# Sequence changes in a minibinder against a C-type lectin domain

The target was C-type lectin domain family 4 member F-like from Mauremys reevesii.

Target sequence: MLKAQLGNVSAAYGEIQIRLDNISAAYGEIQIRLDNVSAARAAVQGRCSDVLTKLSRGWKFYSGNLYYFSHERKSWDEAERFCVSQDSHLTSVSSQAEQDFLSSDTKDQNHWIGLTDRETEGSWRWVDGTEYRADTSRGFWAENQPDNWDQGIGGREDCVHIHSINRNLWNDANCALPSRWICKQAHGPAGL

Starting binder sequence: MAITKFEHKLIADGDTYSVVGEREGDVIRIETENEATGEEFELDVDLTEGILRLSPENGESTDVRYSKDKIELPDPDDDFFYSILDLVYEYSR

All structures and binding outcomes here are computed predictions, not measurements, and would need experiments to confirm them.

(1) The first variant combined Lys68Val, Asp86Asn and Ser92Glu. In the starting binder, loop residue Lys68 formed backbone hydrogen bonds with target Gly154 and Gly155. On the binder helix, Asp86 hydrogen-bonded to target Asn110 and His163, and Ser92 grazed target Ile153. The variant was disfavored by the calculation and could not be placed reliably on the target. Removing the Asp86 carboxylate may have weakened its hydrogen bonds, although no change was tested separately.

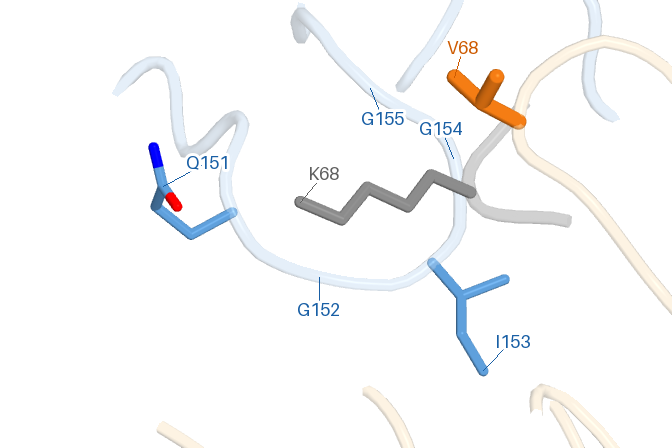
Lys68Val overlaid on the earlier pose near target Ile153, Gly154 and Gly155, with the old side chain gray, the new one orange and target residues blue. Only one of the repeated predictions is pictured each time, with dashes for its possible hydrogen bonds; the description keeps to bonds found in a majority of the models.

(2) Asp86Arg and Val88Lys altered two helix residues, the first bonded to target Asn110 and His163 and the second in marginal contact with target Ile153. The result was a poorer predicted binder than the starting design, with no dependable binding mode. Arginine is long, positive and a hydrogen-bond donor, so it probably could not replace a short acceptor; the added lysine may also have contributed.

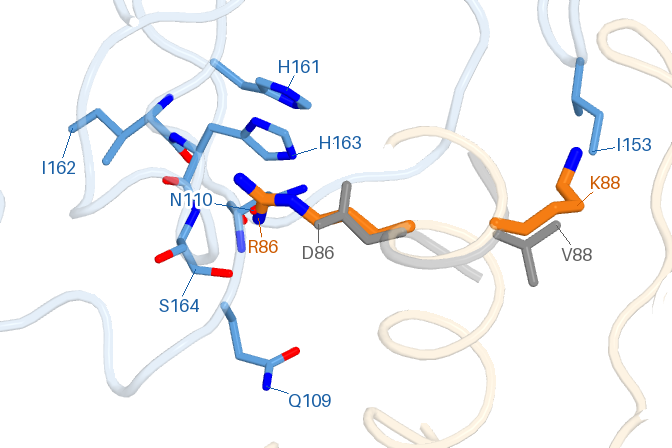
Asp86Arg and Val88Lys overlaid on the earlier pose, with target Asn110, Ile153 and His163.

(3) Asp69Glu lengthened a loop residue that brushed target Gly154 and Gly155, while Tyr82Leu replaced a helix residue resting against target Arg73 and Pro178. This pair was inferior by the score, and the starting design was retained. The geometry of the complex was uncertain, but leucine may have lacked the flat surface that an aromatic ring offers to arginine and proline.

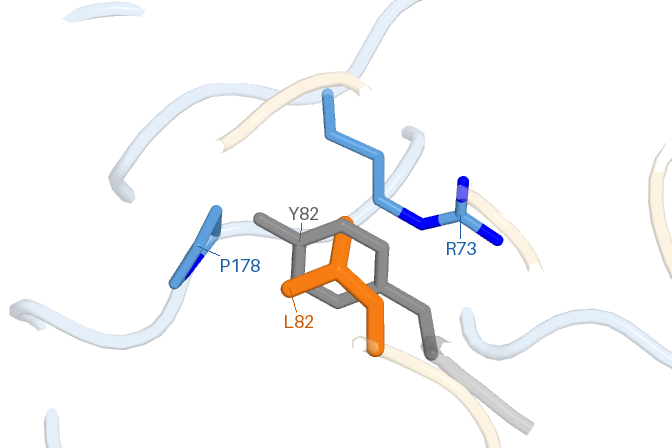
Tyr82Leu beside target Arg73 and Pro178.

(4) Lys68Ala was paired with Glu90Trp. The Lys68 backbone had bonded to target Gly154 and Gly155, and Glu90 on the helix had lain against target Ile165. The variant was favored by the calculation and became the best design so far. Trp90 contacted target Gln145, His163, Ile165 and Asn166, whereas Ala68 only grazed target Ile153. Binder Ile71 lost its packing with target Ile153, and binder Arg93 its hydrogen bond to target Asn171. Broad coverage of a partly nonpolar patch by the indole plausibly outweighed these losses.

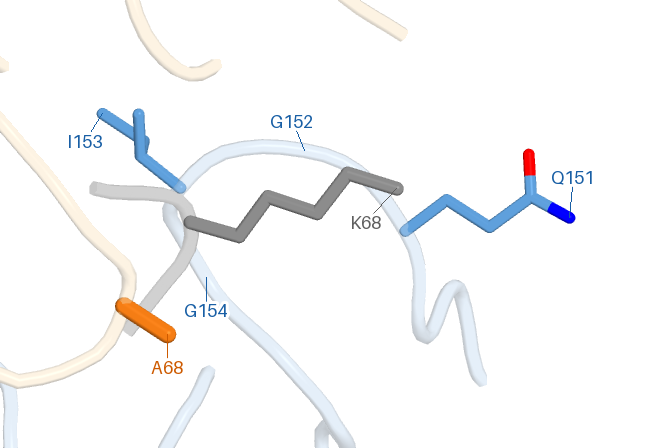
Lys68Ala near target Gln151, Gly152, Ile153 and Gly154.

(5) Tyr66Gly, Tyr89Met and Arg93Tyr were introduced together. Strand residue Tyr66 had packed against target Ile153, and helix residue Tyr89 against target Ile153 and Leu177. The terminal Arg93 had formed salt bridges with target Asp147 and Glu157, also contacting target Trp149 and the Asp172 backbone. The combination was computed to be strongly unfavorable, and no reliable complex emerged. Lost salt bridges, reduced aromatic packing and a strand destabilized by glycine were all possible causes.

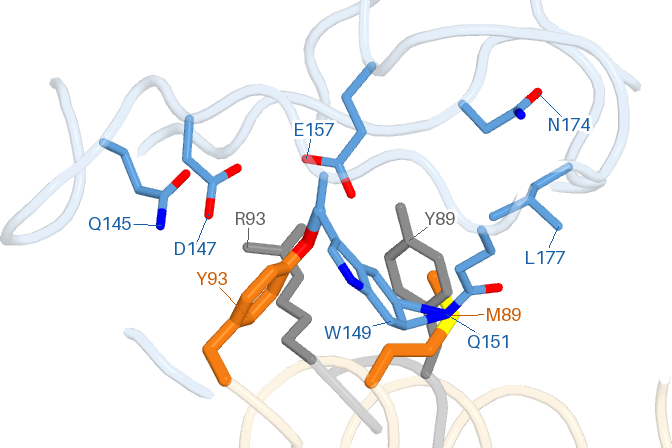
Arg93Tyr and Tyr89Met with target Asp147, Trp149, Glu157 and Leu177.

(6) Ser67Met changed a strand residue at the edge of target Ile153, and Leu85Val a helix residue without persistent target contact. The calculation rated the variant about level with the best design so far, and it was not adopted. Met67 still only brushed Ile153, suggesting that its extra length found little to bury. A new hydrogen bond from binder Tyr82 to the backbone of target Pro178 brought no evident benefit.

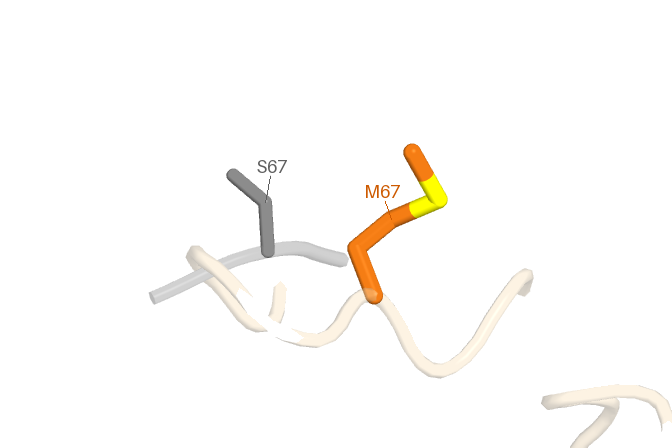
Ser67Met, with no target residue close enough to be drawn.

(7) This variant carried Asp78Thr, Tyr89Asp, Trp90Arg and Arg93Phe. Loop residue Asp78 had grazed target Arg73, Tyr89 had contacted target Ile153 and Leu177, Trp90 had covered the patch around target Ile165, and Arg93 had paired with target Asp147 and Glu157. It was expected to be a much weaker binder, and its placement was unresolved. Putting charges on two packing sites while removing the salt bridges probably disrupted this end of the helix's interface.

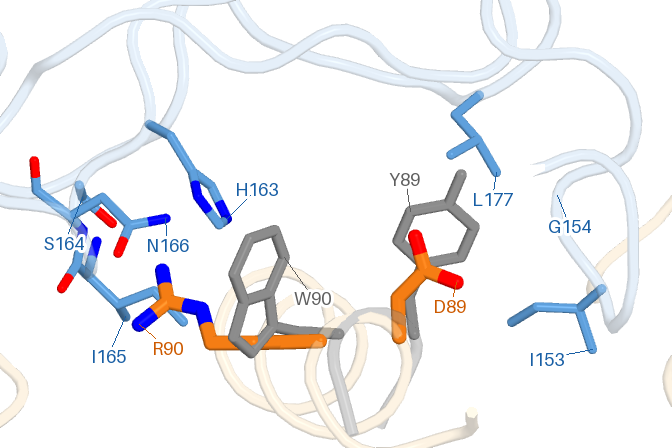
Tyr89Asp and Trp90Arg overlaid on the earlier pose, with target Ile153, His163, Ile165 and Leu177.

(8) Leu85Ile and Trp90His both lay in the helix, where Leu85 had no lasting target contact and Trp90 met target Gln145, His163, Ile165 and Asn166. The calculation disfavored the pair. Ile85 did not engage the target either, and His90 made only glancing contact with target His163 and Asn166. The smaller, more polar ring was the likelier cause, since position 85 had tolerated valine in variant 6.

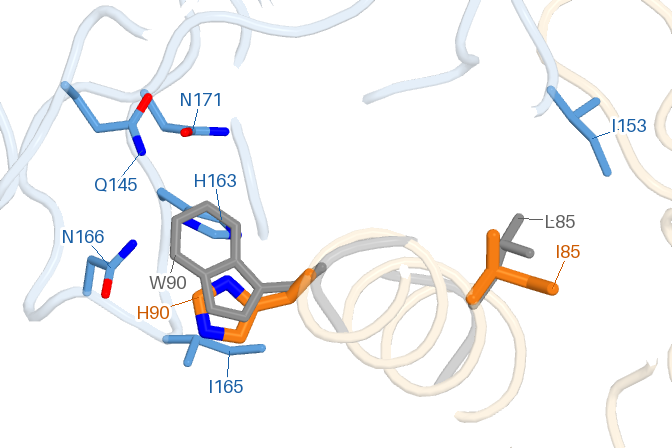
Trp90His and Leu85Ile with target Gln145, His163, Ile165 and Asn166.

(9) Ile71Trp replaced a strand residue that lightly touched target Leu177, and Tyr82Trp enlarged the ring lying against target Arg73 and Pro178. Predicted binding was essentially unchanged, so the variant was set aside. Trp82 kept both partners, while Trp71 had no stable target contact. The site at position 82 appeared to accommodate a larger aromatic group, although opposing effects could have cancelled.

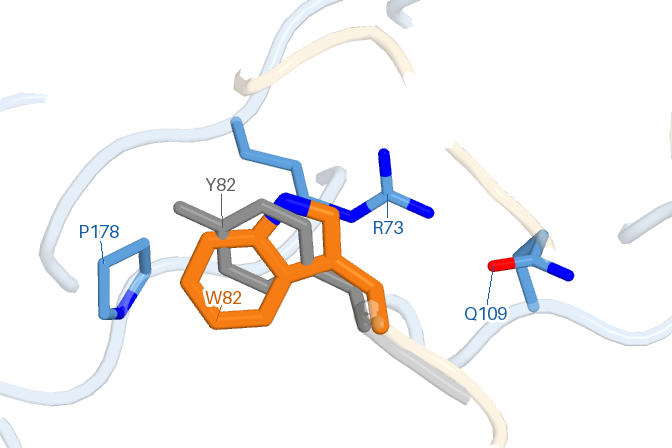
Tyr82Trp with target Arg73, Gln109 and Pro178.

(10) Tyr82Trp was next combined with Ser55Ile and Ile71Val. Tyr82 had contacted target Arg73 and Pro178; in the strands, Ile71 had grazed target Leu177 and Ser55 had no regular partner on the target. This variant was superior by the score, and all three changes were carried forward. Trp82 retained the tyrosine's partners, neither Ile55 nor Val71 engaged the target, and binder Asp69 gained contact with target Ala176. The difference from variant 9 lay at positions 55 and 71, which may have adjusted the binder's own packing.

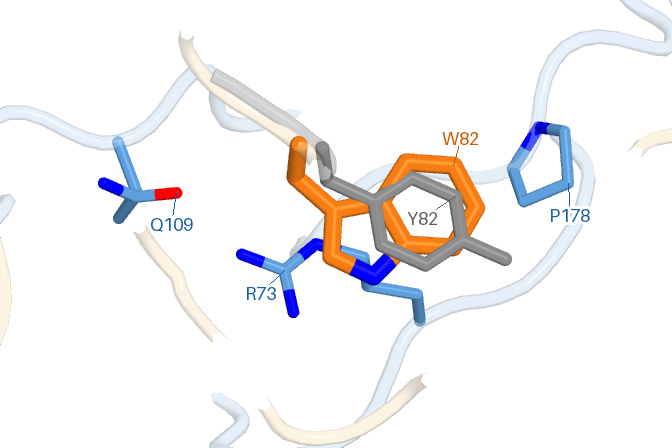
Target Arg73, Gln109 and Pro178 around the Tyr82Trp change.

(11) His8Tyr altered a first-strand residue lying against target Ile165, and Phe81Ala shortened a helix residue with no sustained target contact. The variant was a better predicted binder and became the best design so far. Tyr8 remained against Ile165, and Ala81 stayed off the target. Binder Asp86 gained packing with target His163, while the contact between binder Asp69 and target Ala176 disappeared. Tyrosine may have suited the nonpolar isoleucine better, or the smaller Ala81 may have let the helix settle differently.

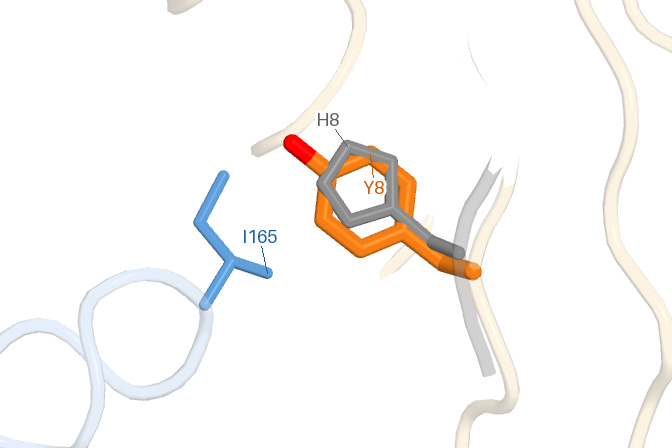
His8Tyr beside target Ile165.

(12) Glu60Pro and Leu73Met in loops were combined with Tyr66Phe in a strand and Tyr89Met in the helix. Of the old residues, only Tyr89 consistently touched the target at this stage, at Leu177. The set was computed to be favorable and was kept. Met89 barely reached Leu177, and the other three made no lasting contact. Elsewhere, binder Val71 met target Pro178, the backbone of binder Pro76 hydrogen-bonded to target Arg73, and binder Asp86 shifted its packing from target His163 to Ile165. The benefit therefore seemed indirect, and Tyr89Met alone was unlikely to explain variant 5.

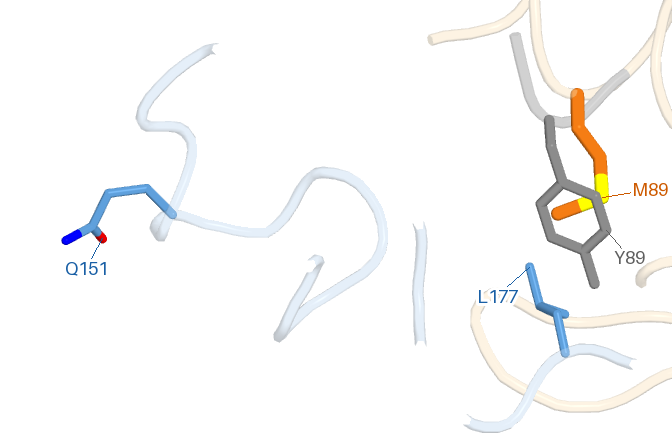
Tyr89Met with target Gln151 and Leu177.

(13) Val45Ala and Lys70His changed two strand residues, of which only Lys70 approached the target, brushing Leu177. The calculation showed no clear preference, and neither change was retained. His70 made the same marginal contact and Ala45 made none that persisted, consistent with both positions contributing little to the interface.

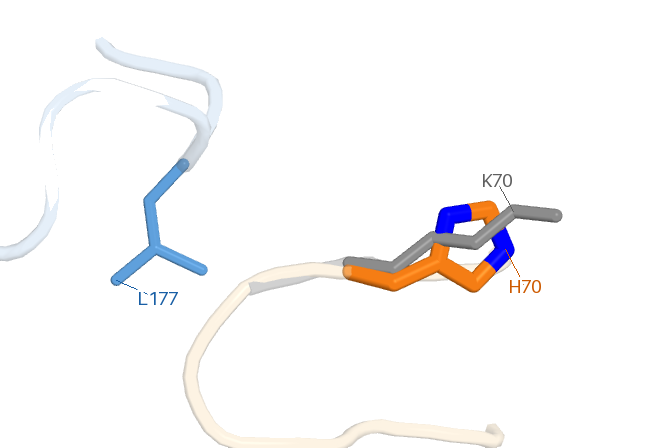
Lys70His near target Leu177.

(14) Tyr8Leu, Ala68Lys, Lys70Glu and Trp90Glu were made together. Tyr8 had contacted target Ile165, Ala68 target Gly154, and Trp90 target His163, Ile165 and Asn166, while Lys70 had grazed target Leu177. The variant was strongly disfavored by the calculation. Leu8 lost its contact, Glu90 only brushed His163, and binder Asp86 and Leu87 also came away from Ile165. Lys68 kept the Gly154 contact and added a backbone hydrogen bond to target Asn174. Uncovering the hydrophobic Ile165 probably cost far more than that bond returned.

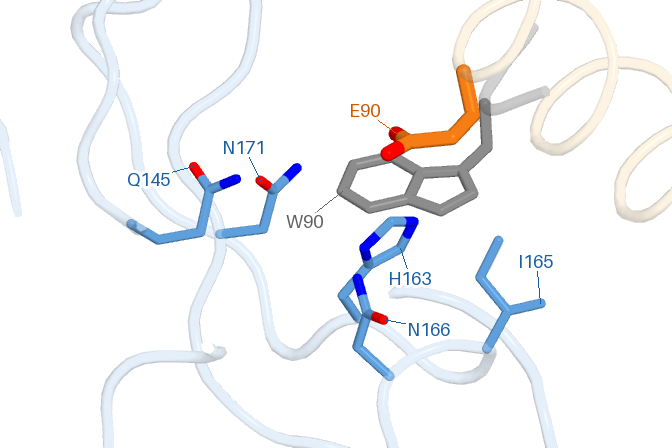
Trp90Glu with target Gln145, His163, Ile165 and Asn166.

(15) Ser18Asp, Val19Ala and Glu24Ile all fell in the second strand, at positions without persistent target contact. The outcome was a far poorer predicted binder. The new residues also stayed off the target. Binder Tyr8 gained hydrogen bonds to target Asp108 and the Ser164 backbone, while binder Val71 lost target Pro178. These contacts did not explain so large a decline; a less stable sheet was one possibility, as aspartate and alanine are poor strand formers.

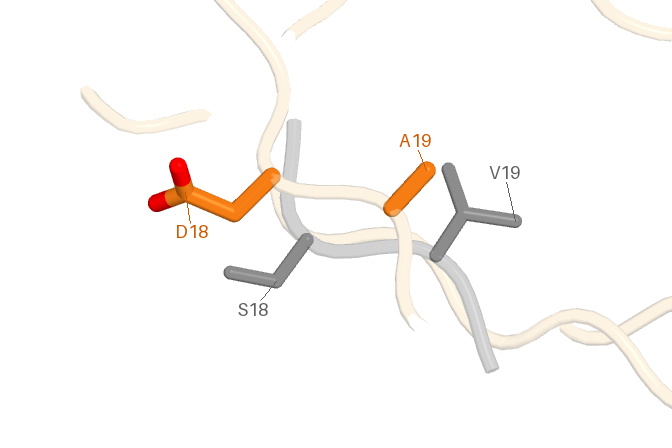
Ser18Asp and Val19Ala, with no target residue near enough to be drawn.

(16) The changes were Ala68Arg, Asp79Arg, Trp82Phe and Asp86Glu. Ala68 had touched target Gly154, and helix residue Asp79 had formed salt bridges with target Arg73 and Arg180. Trp82 had lain against target Arg73 and Pro178, and Asp86 had bonded to target Asn110 and His163. The variant was markedly inferior by the score and had no well-defined bound position. Repulsion between Arg79 and the two target arginines was a likely factor, though it could not be separated from the other changes.

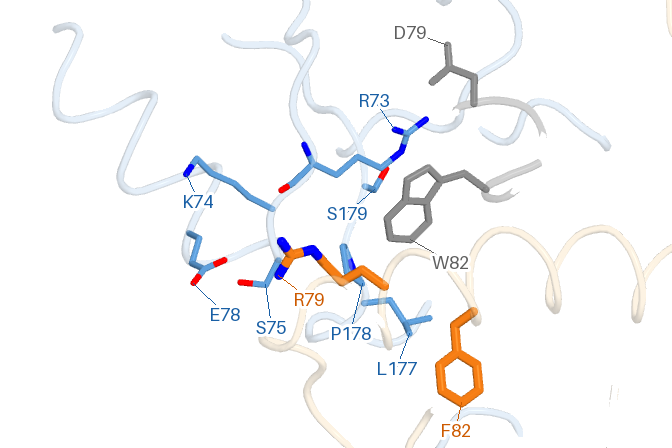
Asp79Arg and Trp82Phe overlaid on the earlier pose, with target Arg73, Lys74, Leu177 and Pro178.

(17) Glu35Lys in a loop was combined with Phe41Ser and Leu43Ile in the fourth strand, none of which had regular contact with the target. The variant was expected to bind about as well as the best design so far and was not adopted. The new residues likewise remained outside the interface, which probably accounted for the lack of effect.

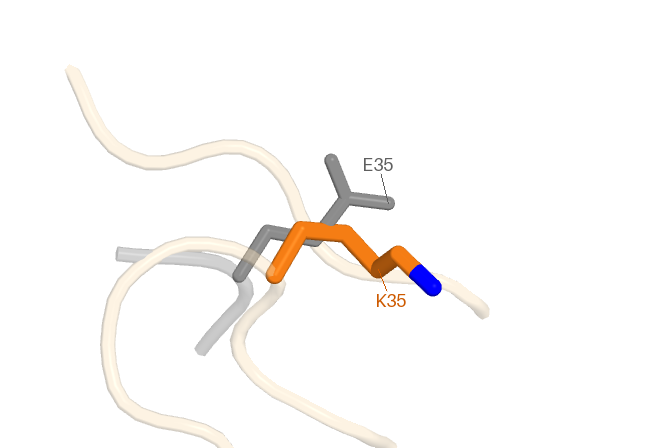
Glu35Lys, with no target residue within drawing range.

The best design overall was variant 12, a far better predicted binder than the starting design, with a confidently modelled interface. It carried His8Tyr, Ser55Ile, Glu60Pro, Tyr66Phe, Lys68Ala, Ile71Val, Leu73Met, Phe81Ala, Tyr82Trp, Tyr89Met and Glu90Trp.

Final binder sequence: MAITKFEYKLIADGDTYSVVGEREGDVIRIETENEATGEEFELDVDLTEGILRLIPENGPSTDVRFSADKVEMPDPDDDFAWSILDLVMWYSR

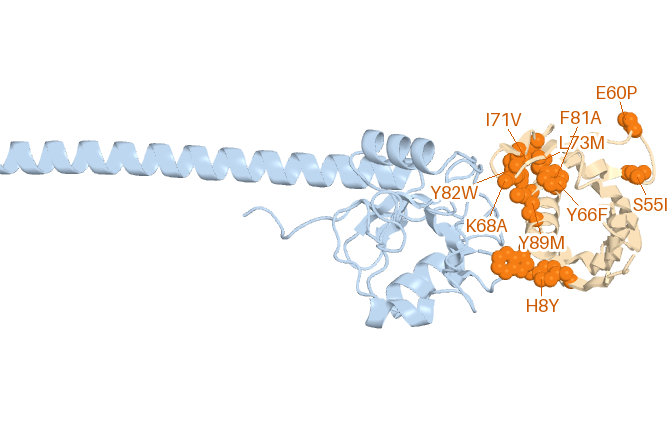
The whole final complex, with the target pale blue, the binder pale orange and side chains that differ from the start as orange spheres.

Overall, the predictions favored a helix presenting short polar side chains and large aromatic rings to a target surface made mostly of loops. Binder Asp79 paired with target Arg73 and Arg180, binder Ser83 hydrogen-bonded to target Gln109, and binder Asp86 to target Asn110 and His163. Tryptophan at binder position 90 covered target His163, Ile165 and Asn166, with binder Tyr8 and Leu87 completing the packing around Ile165. Tryptophan or tyrosine at binder position 82 suited target Arg73 and Pro178. At the margins, nonpolar binder Ile11, Ala68 and Val71 met target Asp108, Gly154 and Pro178, respectively.

The predictions disfavored variants that reversed the charge of binder Asp79, replaced Asp86, removed the ring at position 82, or put a smaller polar or charged residue at position 90, although each such change came with others. Both variants that replaced binder Arg93 also fared badly, but its salt bridges were not among the final contacts. Positions away from the target were often tolerant, yet the second-strand result argued for preserving the residues likely to support the binder's fold.